# Mutating a nanobody against an XRE-family regulator

The nanobody covers a patch of helices and adjoining loops, where small hydrophobic side chains and prolines lie among polar and charged groups. This surface belongs to a transcriptional regulator with an XRE-family HTH domain, from Armatimonadia.

Target sequence: MPRGDTRLRTESGQLNQIAERLRARRRVLKLTQEQLCGRLADVTSSRWIAARKEIVHLEAGTRIVSDLELLALAQALDCPPNWLLTGEEATPKTSA

Starting nanobody: EVQLLESGGGLVQPGGSLRLSCAASGFFFSYSNMSWVRQAPGKGPEWVSGIDVIFGEIYYADSVKGRFTISRDNSKNTLYLQMNSLRAEDTAVYYCARVLLPGRLGSMLYRGQGTLVTVSS

Predicted starting complex, target first:
Amino acid sequence: MPRGDTRLRTESGQLNQIAERLRARRRVLKLTQEQLCGRLADVTSSRWIAARKEIVHLEAGTRIVSDLELLALAQALDCPPNWLLTGEEATPKTSA
Amino acid sequence: EVQLLESGGGLVQPGGSLRLSCAASGFFFSYSNMSWVRQAPGKGPEWVSGIDVIFGEIYYADSVKGRFTISRDNSKNTLYLQMNSLRAEDTAVYYCARVLLPGRLGSMLYRGQGTLVTVSS
Repeated sequence: MPRGDTRLRTESGQLNQIAERLRARRRVLKLTQEQLCGRLADVTSSRWIAARKEIVHLEAGTRIVSDLELLALAQALDCPPNWLLTGEEATPKTSA
Repeated sequence: EVQLLESGGGLVQPGGSLRLSCAASGFFFSYSNMSWVRQAPGKGPEWVSGIDVIFGEIYYADSVKGRFTISRDNSKNTLYLQMNSLRAEDTAVYYCARVLLPGRLGSMLYRGQGTLVTVSS
């Protein structure tokens, strides 16, 4: 029996649950996957210089996303991290 | 919709102090990198200070180090700039900005309308 991956997976077998929303948000912003890599380098001060292939795998649900990567993706895509995780959006506070 | 509303500007004598505030709404302020940017009359924009959320780092332009202090209050969705020992060359419109990379003007996603700071005798 081949040794299986012991990582937590969605019911459909994906390693993350942000894949579809990540892709949808990127397309709304009219960003290529490579342009998203550039934004990720910016928001992480070059601590994450992502290859385009990493974005491909994130958007396919075949790559785990860490909590720090989630925060960077949310900043780069100008959306709440909770929205990427669940599709739910917190109500922003009203300005005084 | 994103709103950034700066306040606290005014006329002040050299050596004086002001505290600027920026009320933010329409985005998750707590998870966003932010900067203060200023534009003096007849000059291009100049980055002043910024906060990095993921790594918790704070940055200042050399021209303001030791005189200005950036801070934020996530419970109030408010960014602050405490400006001490003000000089005539600090005269500018000050903008609060949501940015990708603090210190890089080209990474600005949004900015407010600005608040005028005038330092004169």

None of these binders has been made or tested; all structures and outcomes are computed. Numbering runs sequentially along each chain, not by an antibody scheme, and residues are the nanobody's unless marked as the target's.

## Step 1: Ile54Tyr and Leu109Glu

This pair comes out behind the starting design in the prediction. Ile54 in CDR2 rests against target Leu71 and Ala72, while Leu109 in CDR3 grazes target Arg39. The mutant cannot be placed reliably, so crowding by tyrosine is only a possibility.

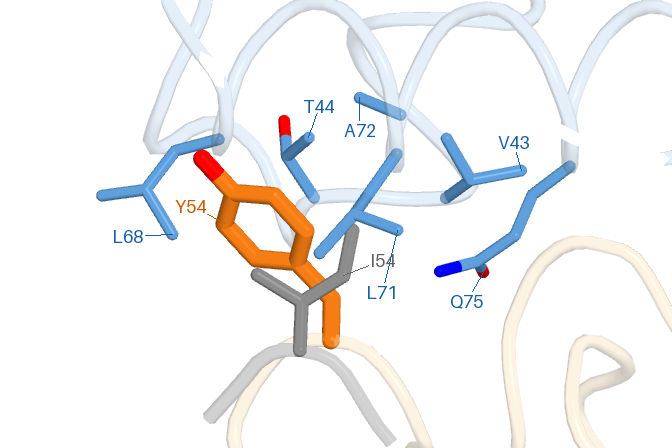
Ile54Tyr near target Leu71 and Ala72, with the old side chain gray, the new one orange and target residues blue. Dashes in these pictures mark polar contacts in a single prediction; some don't hold up in repeat predictions, and the text doesn't count them.

## Step 2: Arg98Lys and Leu100Trp

The result is a large predicted loss. In CDR3, Arg98 forms a salt bridge with target Asp78, and Leu100 lies against target Arg39 and Val43. Lysine's shorter reach or tryptophan's bulk could interfere, but no dependable model shows which.

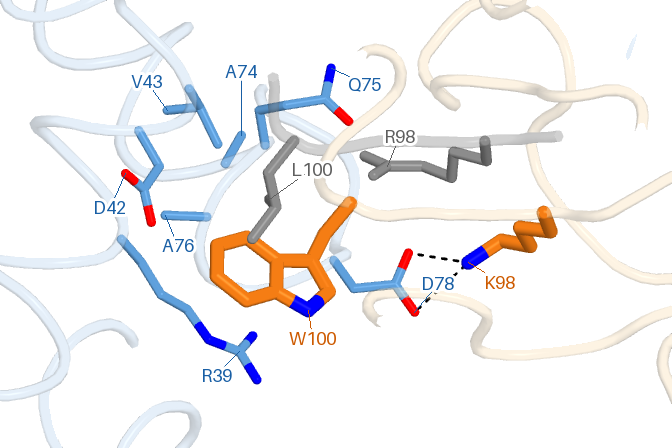
Arg98Lys and Leu100Trp near target Arg39, Val43 and Asp78.

## Step 3: Ile54Met and Glu57Arg

The prediction is about level, so the starting design stays. Met54 keeps isoleucine's contacts and adds target Thr44. Arg57 gives up the salt bridge to target Arg47, and Asn33 loses its backbone hydrogen bond to target Gln75. The extra packing may offset these losses.

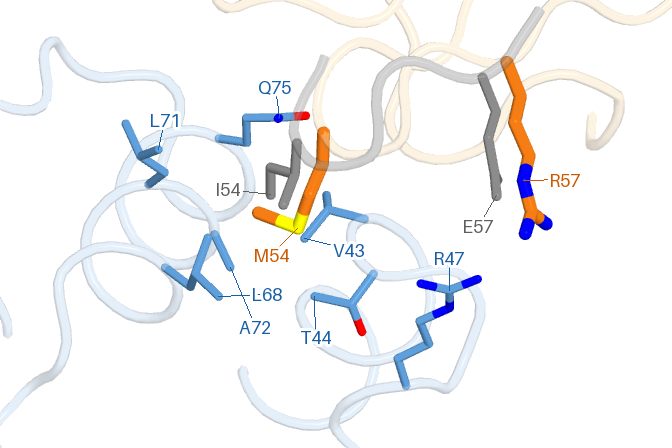
Ile54Met and Glu57Arg near target Thr44, Arg47 and Leu71.

## Step 4: Ile58Thr

This CDR2 mutation brings a predicted gain and is kept. Neither side chain contacts the target steadily, so the effect is presumably indirect. Asn33 gains a hydrogen bond to the backbone of target Val43, while Leu101 leaves target Ser45 and Arg104 loses its salt bridge to target Asp42. That exchange does not clearly explain the gain.

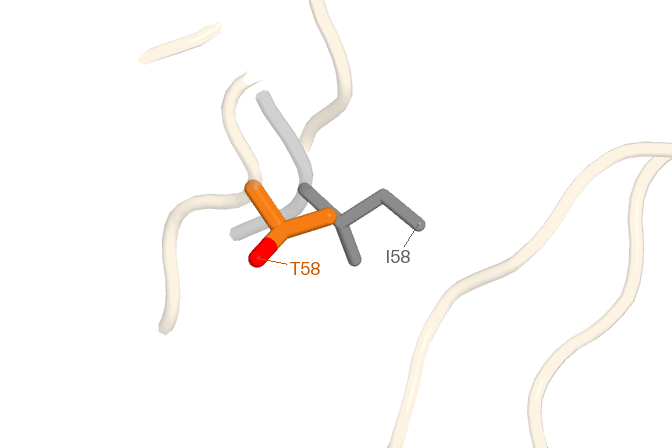
Ile58Thr, with no target residue close enough to draw.

## Step 5: Asp52Asn and Leu101Asn

Together these come out ahead in the prediction and are carried forward. Asp52 has no steady partner, whereas Asn52 hydrogen-bonds to target Ser45 and the backbone of target Val43. An amide can donate to a backbone carbonyl as a carboxylate cannot, which plausibly helps. Asn101 sits against target Asp42, like leucine, and the Arg104 salt bridge returns.

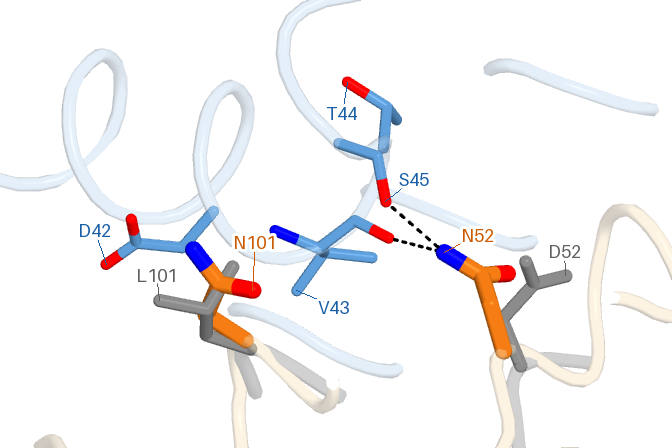
Asp52Asn and Leu101Asn near target Asp42, Val43 and Ser45.

## Step 6: Asn52Asp and Asn101Glu

A large predicted loss follows. Asp52 forfeits both hydrogen bonds, and Glu101 puts negative charge beside target Asp42, probably repelling it. The Arg104 salt bridge also goes, as does Tyr31's backbone hydrogen bond to target Gln75.

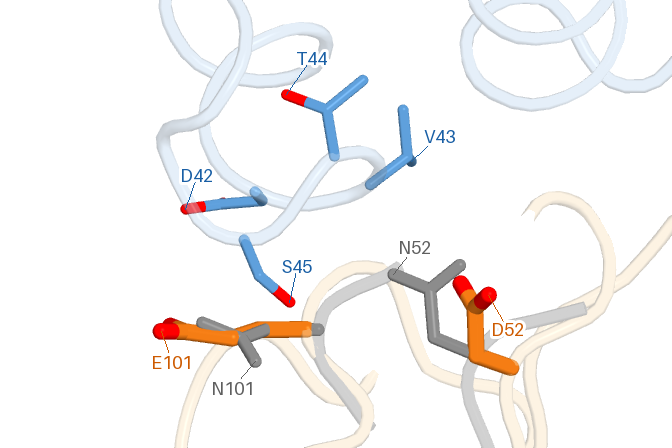
Asn52Asp and Asn101Glu near target Asp42, Val43 and Ser45.

## Step 7: Ser30Glu and Ser32Tyr

These CDR1 mutations give a predicted gain and join the best design so far. Where Ser32 only brushes target Gln75, Tyr32 lies against it and hydrogen-bonds to the backbone of target Cys79. Position 30 has no steady contact either way. The ring's reach is a plausible cause, though the mutations are not separated.

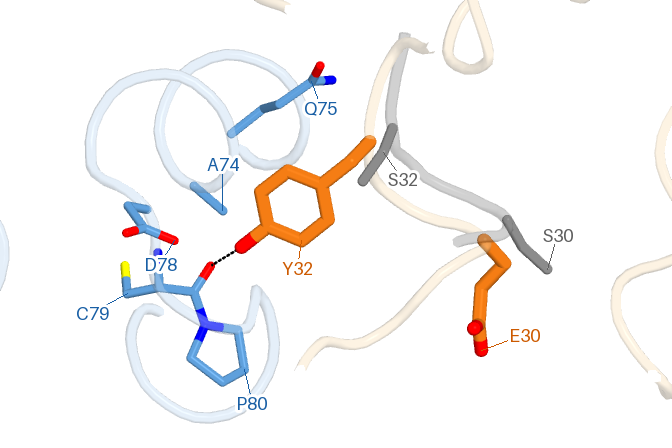
Ser30Glu and Ser32Tyr, with target Gln75, Asp78 and Cys79.

## Step 8: Tyr32Ser and Pro102Leu

The variant falls behind in the prediction. Ser32 loses the ring's packing and hydrogen bond, and Leu102 loses proline's light touch on target Asp42 and Ser45. Other contacts rearrange: Asn52 and Tyr59 both release target Ser45, with Tyr59 turning to target Arg47.

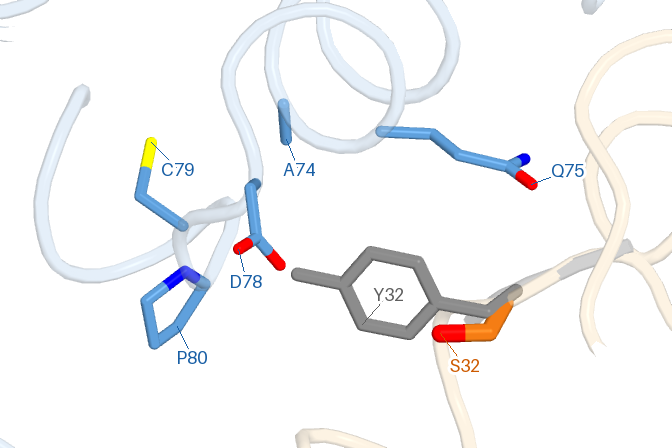
Tyr32Ser near target Gln75 and Cys79.

## Step 9: Phe28Leu and Phe55Glu

Here the predicted loss is large. Phe28 in CDR1 spreads across target Pro80, Ala90, Thr91 and Pro92, whereas leucine merely skims target Pro81. Glu55 trades packing against target Thr44 and Arg47 for a salt bridge to that arginine, and Ile54 leaves target Leu71 and Ala72. The new charge pair apparently cannot repay so much lost packing.

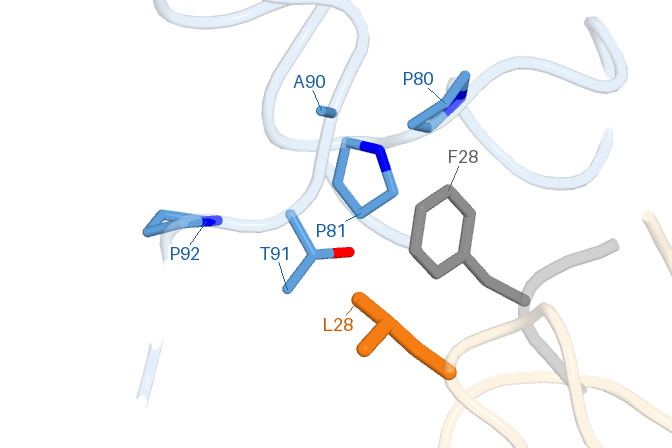
Phe28Leu near target Pro80, Pro81 and Pro92.

## Step 10: Phe55Leu and Gly56Glu

This pair moves ahead in the prediction, and both are kept. Leu55 stays against target Arg47 but leaves target Thr44, and Glu56 finds no steady partner. Ile54 adds target Val43, while Asn33 loses a hydrogen bond to target Gln75. CDR2 may settle better, but the contacts offer no clear explanation.

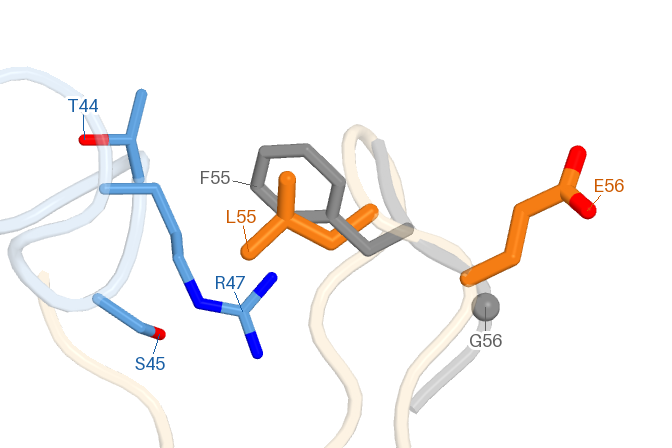
Phe55Leu and Gly56Glu, with target Thr44, Ser45 and Arg47.

## Step 11: Leu100Phe

The prediction is essentially unchanged, and leucine stays. Both side chains lie against target Arg39 and Val43, suggesting that this helical surface accepts a ring without rewarding it.

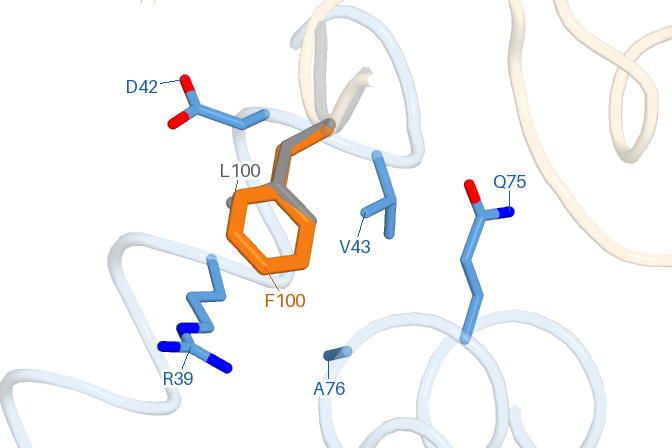
Leu100Phe near target Arg39 and Val43.

## Step 12: Phe28Ile and Tyr32Met

The design comes out far behind in the prediction. Ile28 retains only a faint contact with target Pro80. In the best design so far, Tyr32 now rests on target Gln75 and Asp78 and hydrogen-bonds to the latter; Met32 keeps only the glutamine contact. Asn33 and Tyr110 gain hydrogen bonds, seemingly too little to replace two rings.

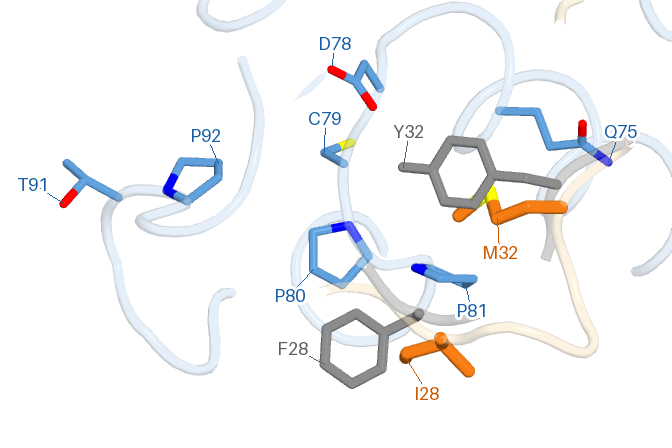
Phe28Ile and Tyr32Met near target Gln75, Asp78 and Pro80.

## Step 13: Asn52Gln and Leu55Met

These mutations yield a predicted loss. Gln52 keeps both hydrogen bonds, and Met55 still meets target Arg47. Ile54 slips off target Val43, while Asn33 regains a bond to target Gln75. Such small differences leave the loss unexplained.

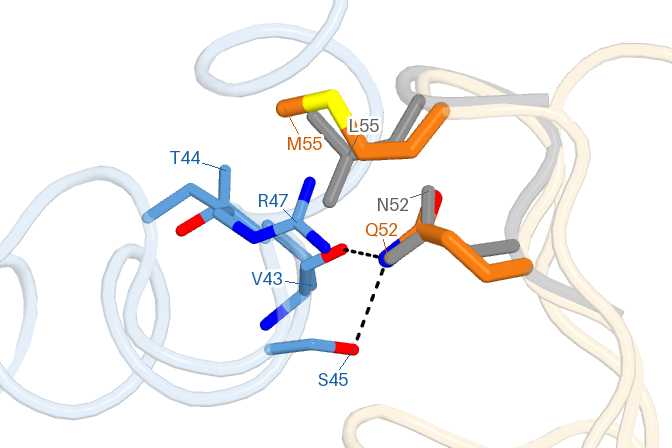
Asn52Gln and Leu55Met near target Val43, Ser45 and Arg47.

## Step 14: Tyr59His and Asn101Ser

The prediction puts this pair behind. The shorter His59 loses tyrosine's hydrogen bond to target Ser45, a possible cause, while Ser101 remains against target Asp42. Among other shifts, Tyr32 switches from target Asp78 to the backbone of target Cys79, and Ile54 leaves target Val43.

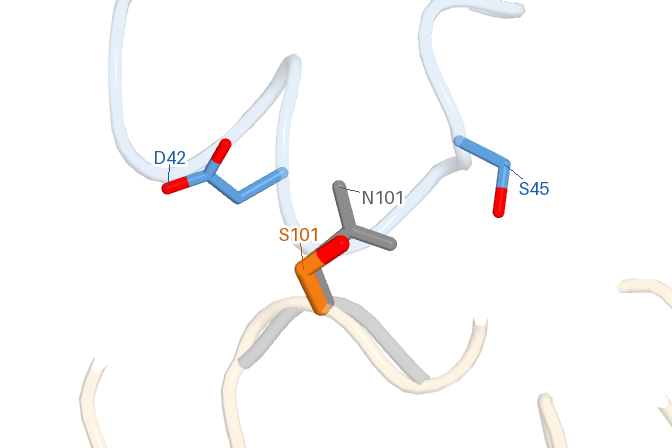
Asn101Ser near target Asp42 and Ser45.

## Step 15: Tyr32Phe and Asn33Asp

The outcome is a large predicted loss. Phenylalanine lacks the hydroxyl that bonds to target Asp78, and aspartate lacks the amide suited to the backbone of target Val43. Losing these donors may be responsible, but the modelled complex is too uncertain to tell.

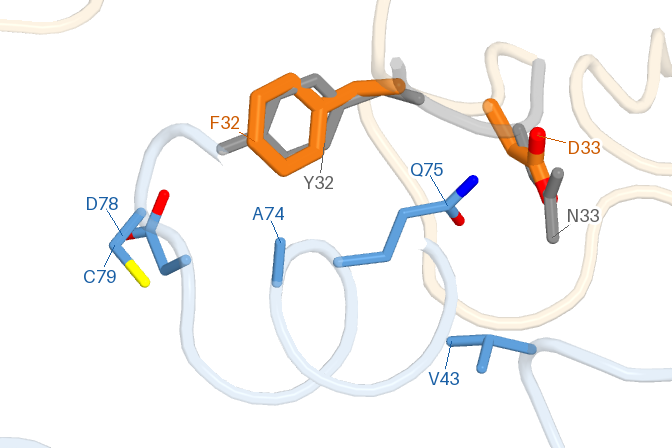
Tyr32Phe and Asn33Asp near target Val43, Gln75 and Asp78.

## Step 16: Phe28Tyr and Asn101Phe

This combination lands far behind in the prediction. Tyr28 adds a hydrogen bond to the backbone of target Thr91 but loses target Ala90. Phe101 covers target Asp42 and Ser45, and the Arg104 salt bridge disappears. A hydrophobic ring may suit that polar spot poorly, though either mutation could be at fault.

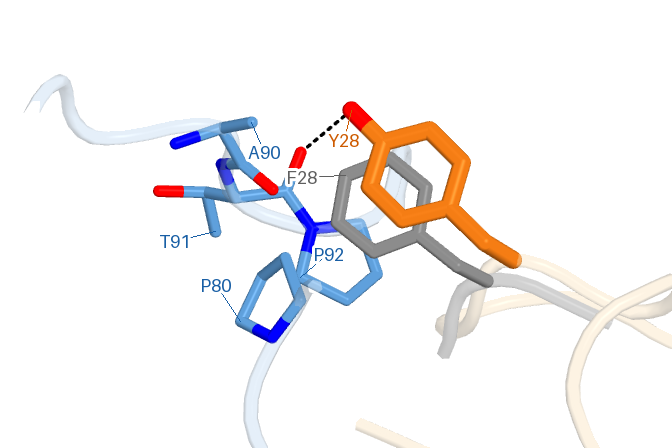
Phe28Tyr near target Pro80, Ala90, Thr91 and Pro92.

## Step 17: Asn52Gln and Asn101Phe

Again the predicted loss is large. Gln52 now makes neither hydrogen bond, only glancing contacts, and Phe101 again covers target Asp42 and Ser45. The Arg104 salt bridge survives, so its breakage cannot explain both Phe101 results.

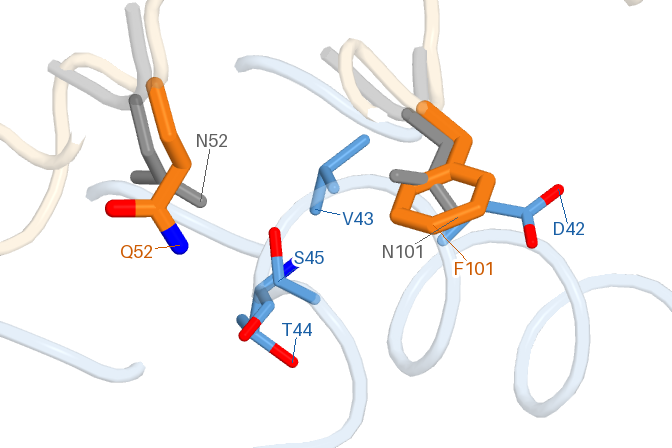
Asn52Gln and Asn101Phe near target Asp42, Val43 and Ser45.

## Step 18: Arg104Lys and Gly106Ser

The pair comes out about even in the prediction and is not kept. Lys104 scarcely reaches target Asp42, and position 106 has no steady contact before or after. The Arg104 salt bridge therefore seems to contribute little.

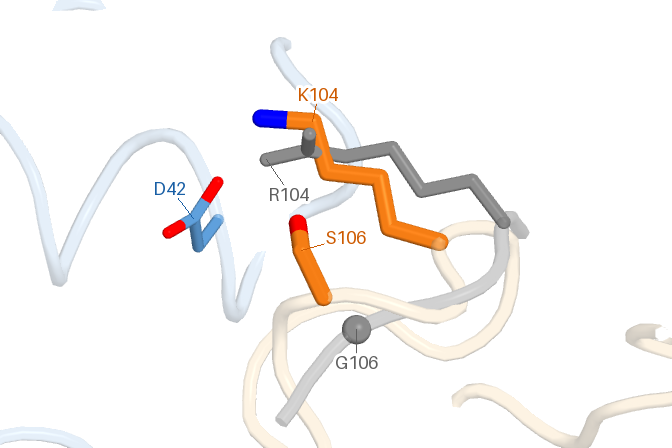
Arg104Lys and Gly106Ser, with target Asp42.

## The resulting design and the target's preferences

The best design overall comes out far ahead of the start in the prediction, with a confidently modelled interface. It carries Ser30Glu, Ser32Tyr, Asp52Asn, Phe55Leu, Gly56Glu, Ile58Thr and Leu101Asn.

Final nanobody: EVQLLESGGGLVQPGGSLRLSCAASGFFFEYYNMSWVRQAPGKGPEWVSGINVILEETYYADSVKGRFTISRDNSKNTLYLQMNSLRAEDTAVYYCARVLNPGRLGSMLYRGQGTLVTVSS

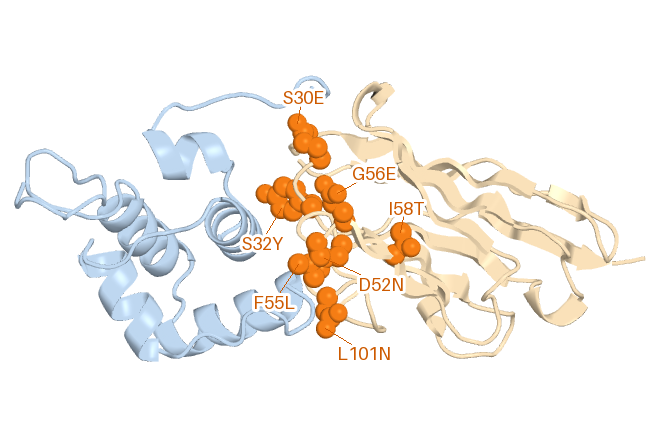
The final complex, with the target pale blue, the nanobody pale orange and mutated side chains as orange spheres.

In CDR1, the predictions favor Phe28 against the target's proline-rich loops, with Tyr31, Tyr32 and Asn33 packing and hydrogen-bonding around target Gln75. In CDR2, they favor a short amide at 52 and tyrosine at 59 for the target's Val43 to Ser45 stretch, moderate hydrophobic side chains at 54 and 55, and threonine at 58. Glu57 and Arg98 pair with target Arg47 and Asp78, respectively. In CDR3, leucine or phenylalanine serves at 100, and neutral, polar asparagine is favored at 101.

The predictions discourage aliphatic replacements for the rings at 28 and 32, acids at 33, 52 or 101, and large rings at 54 or 101. Most of these lessons come from paired mutations, so each position's share remains an inference.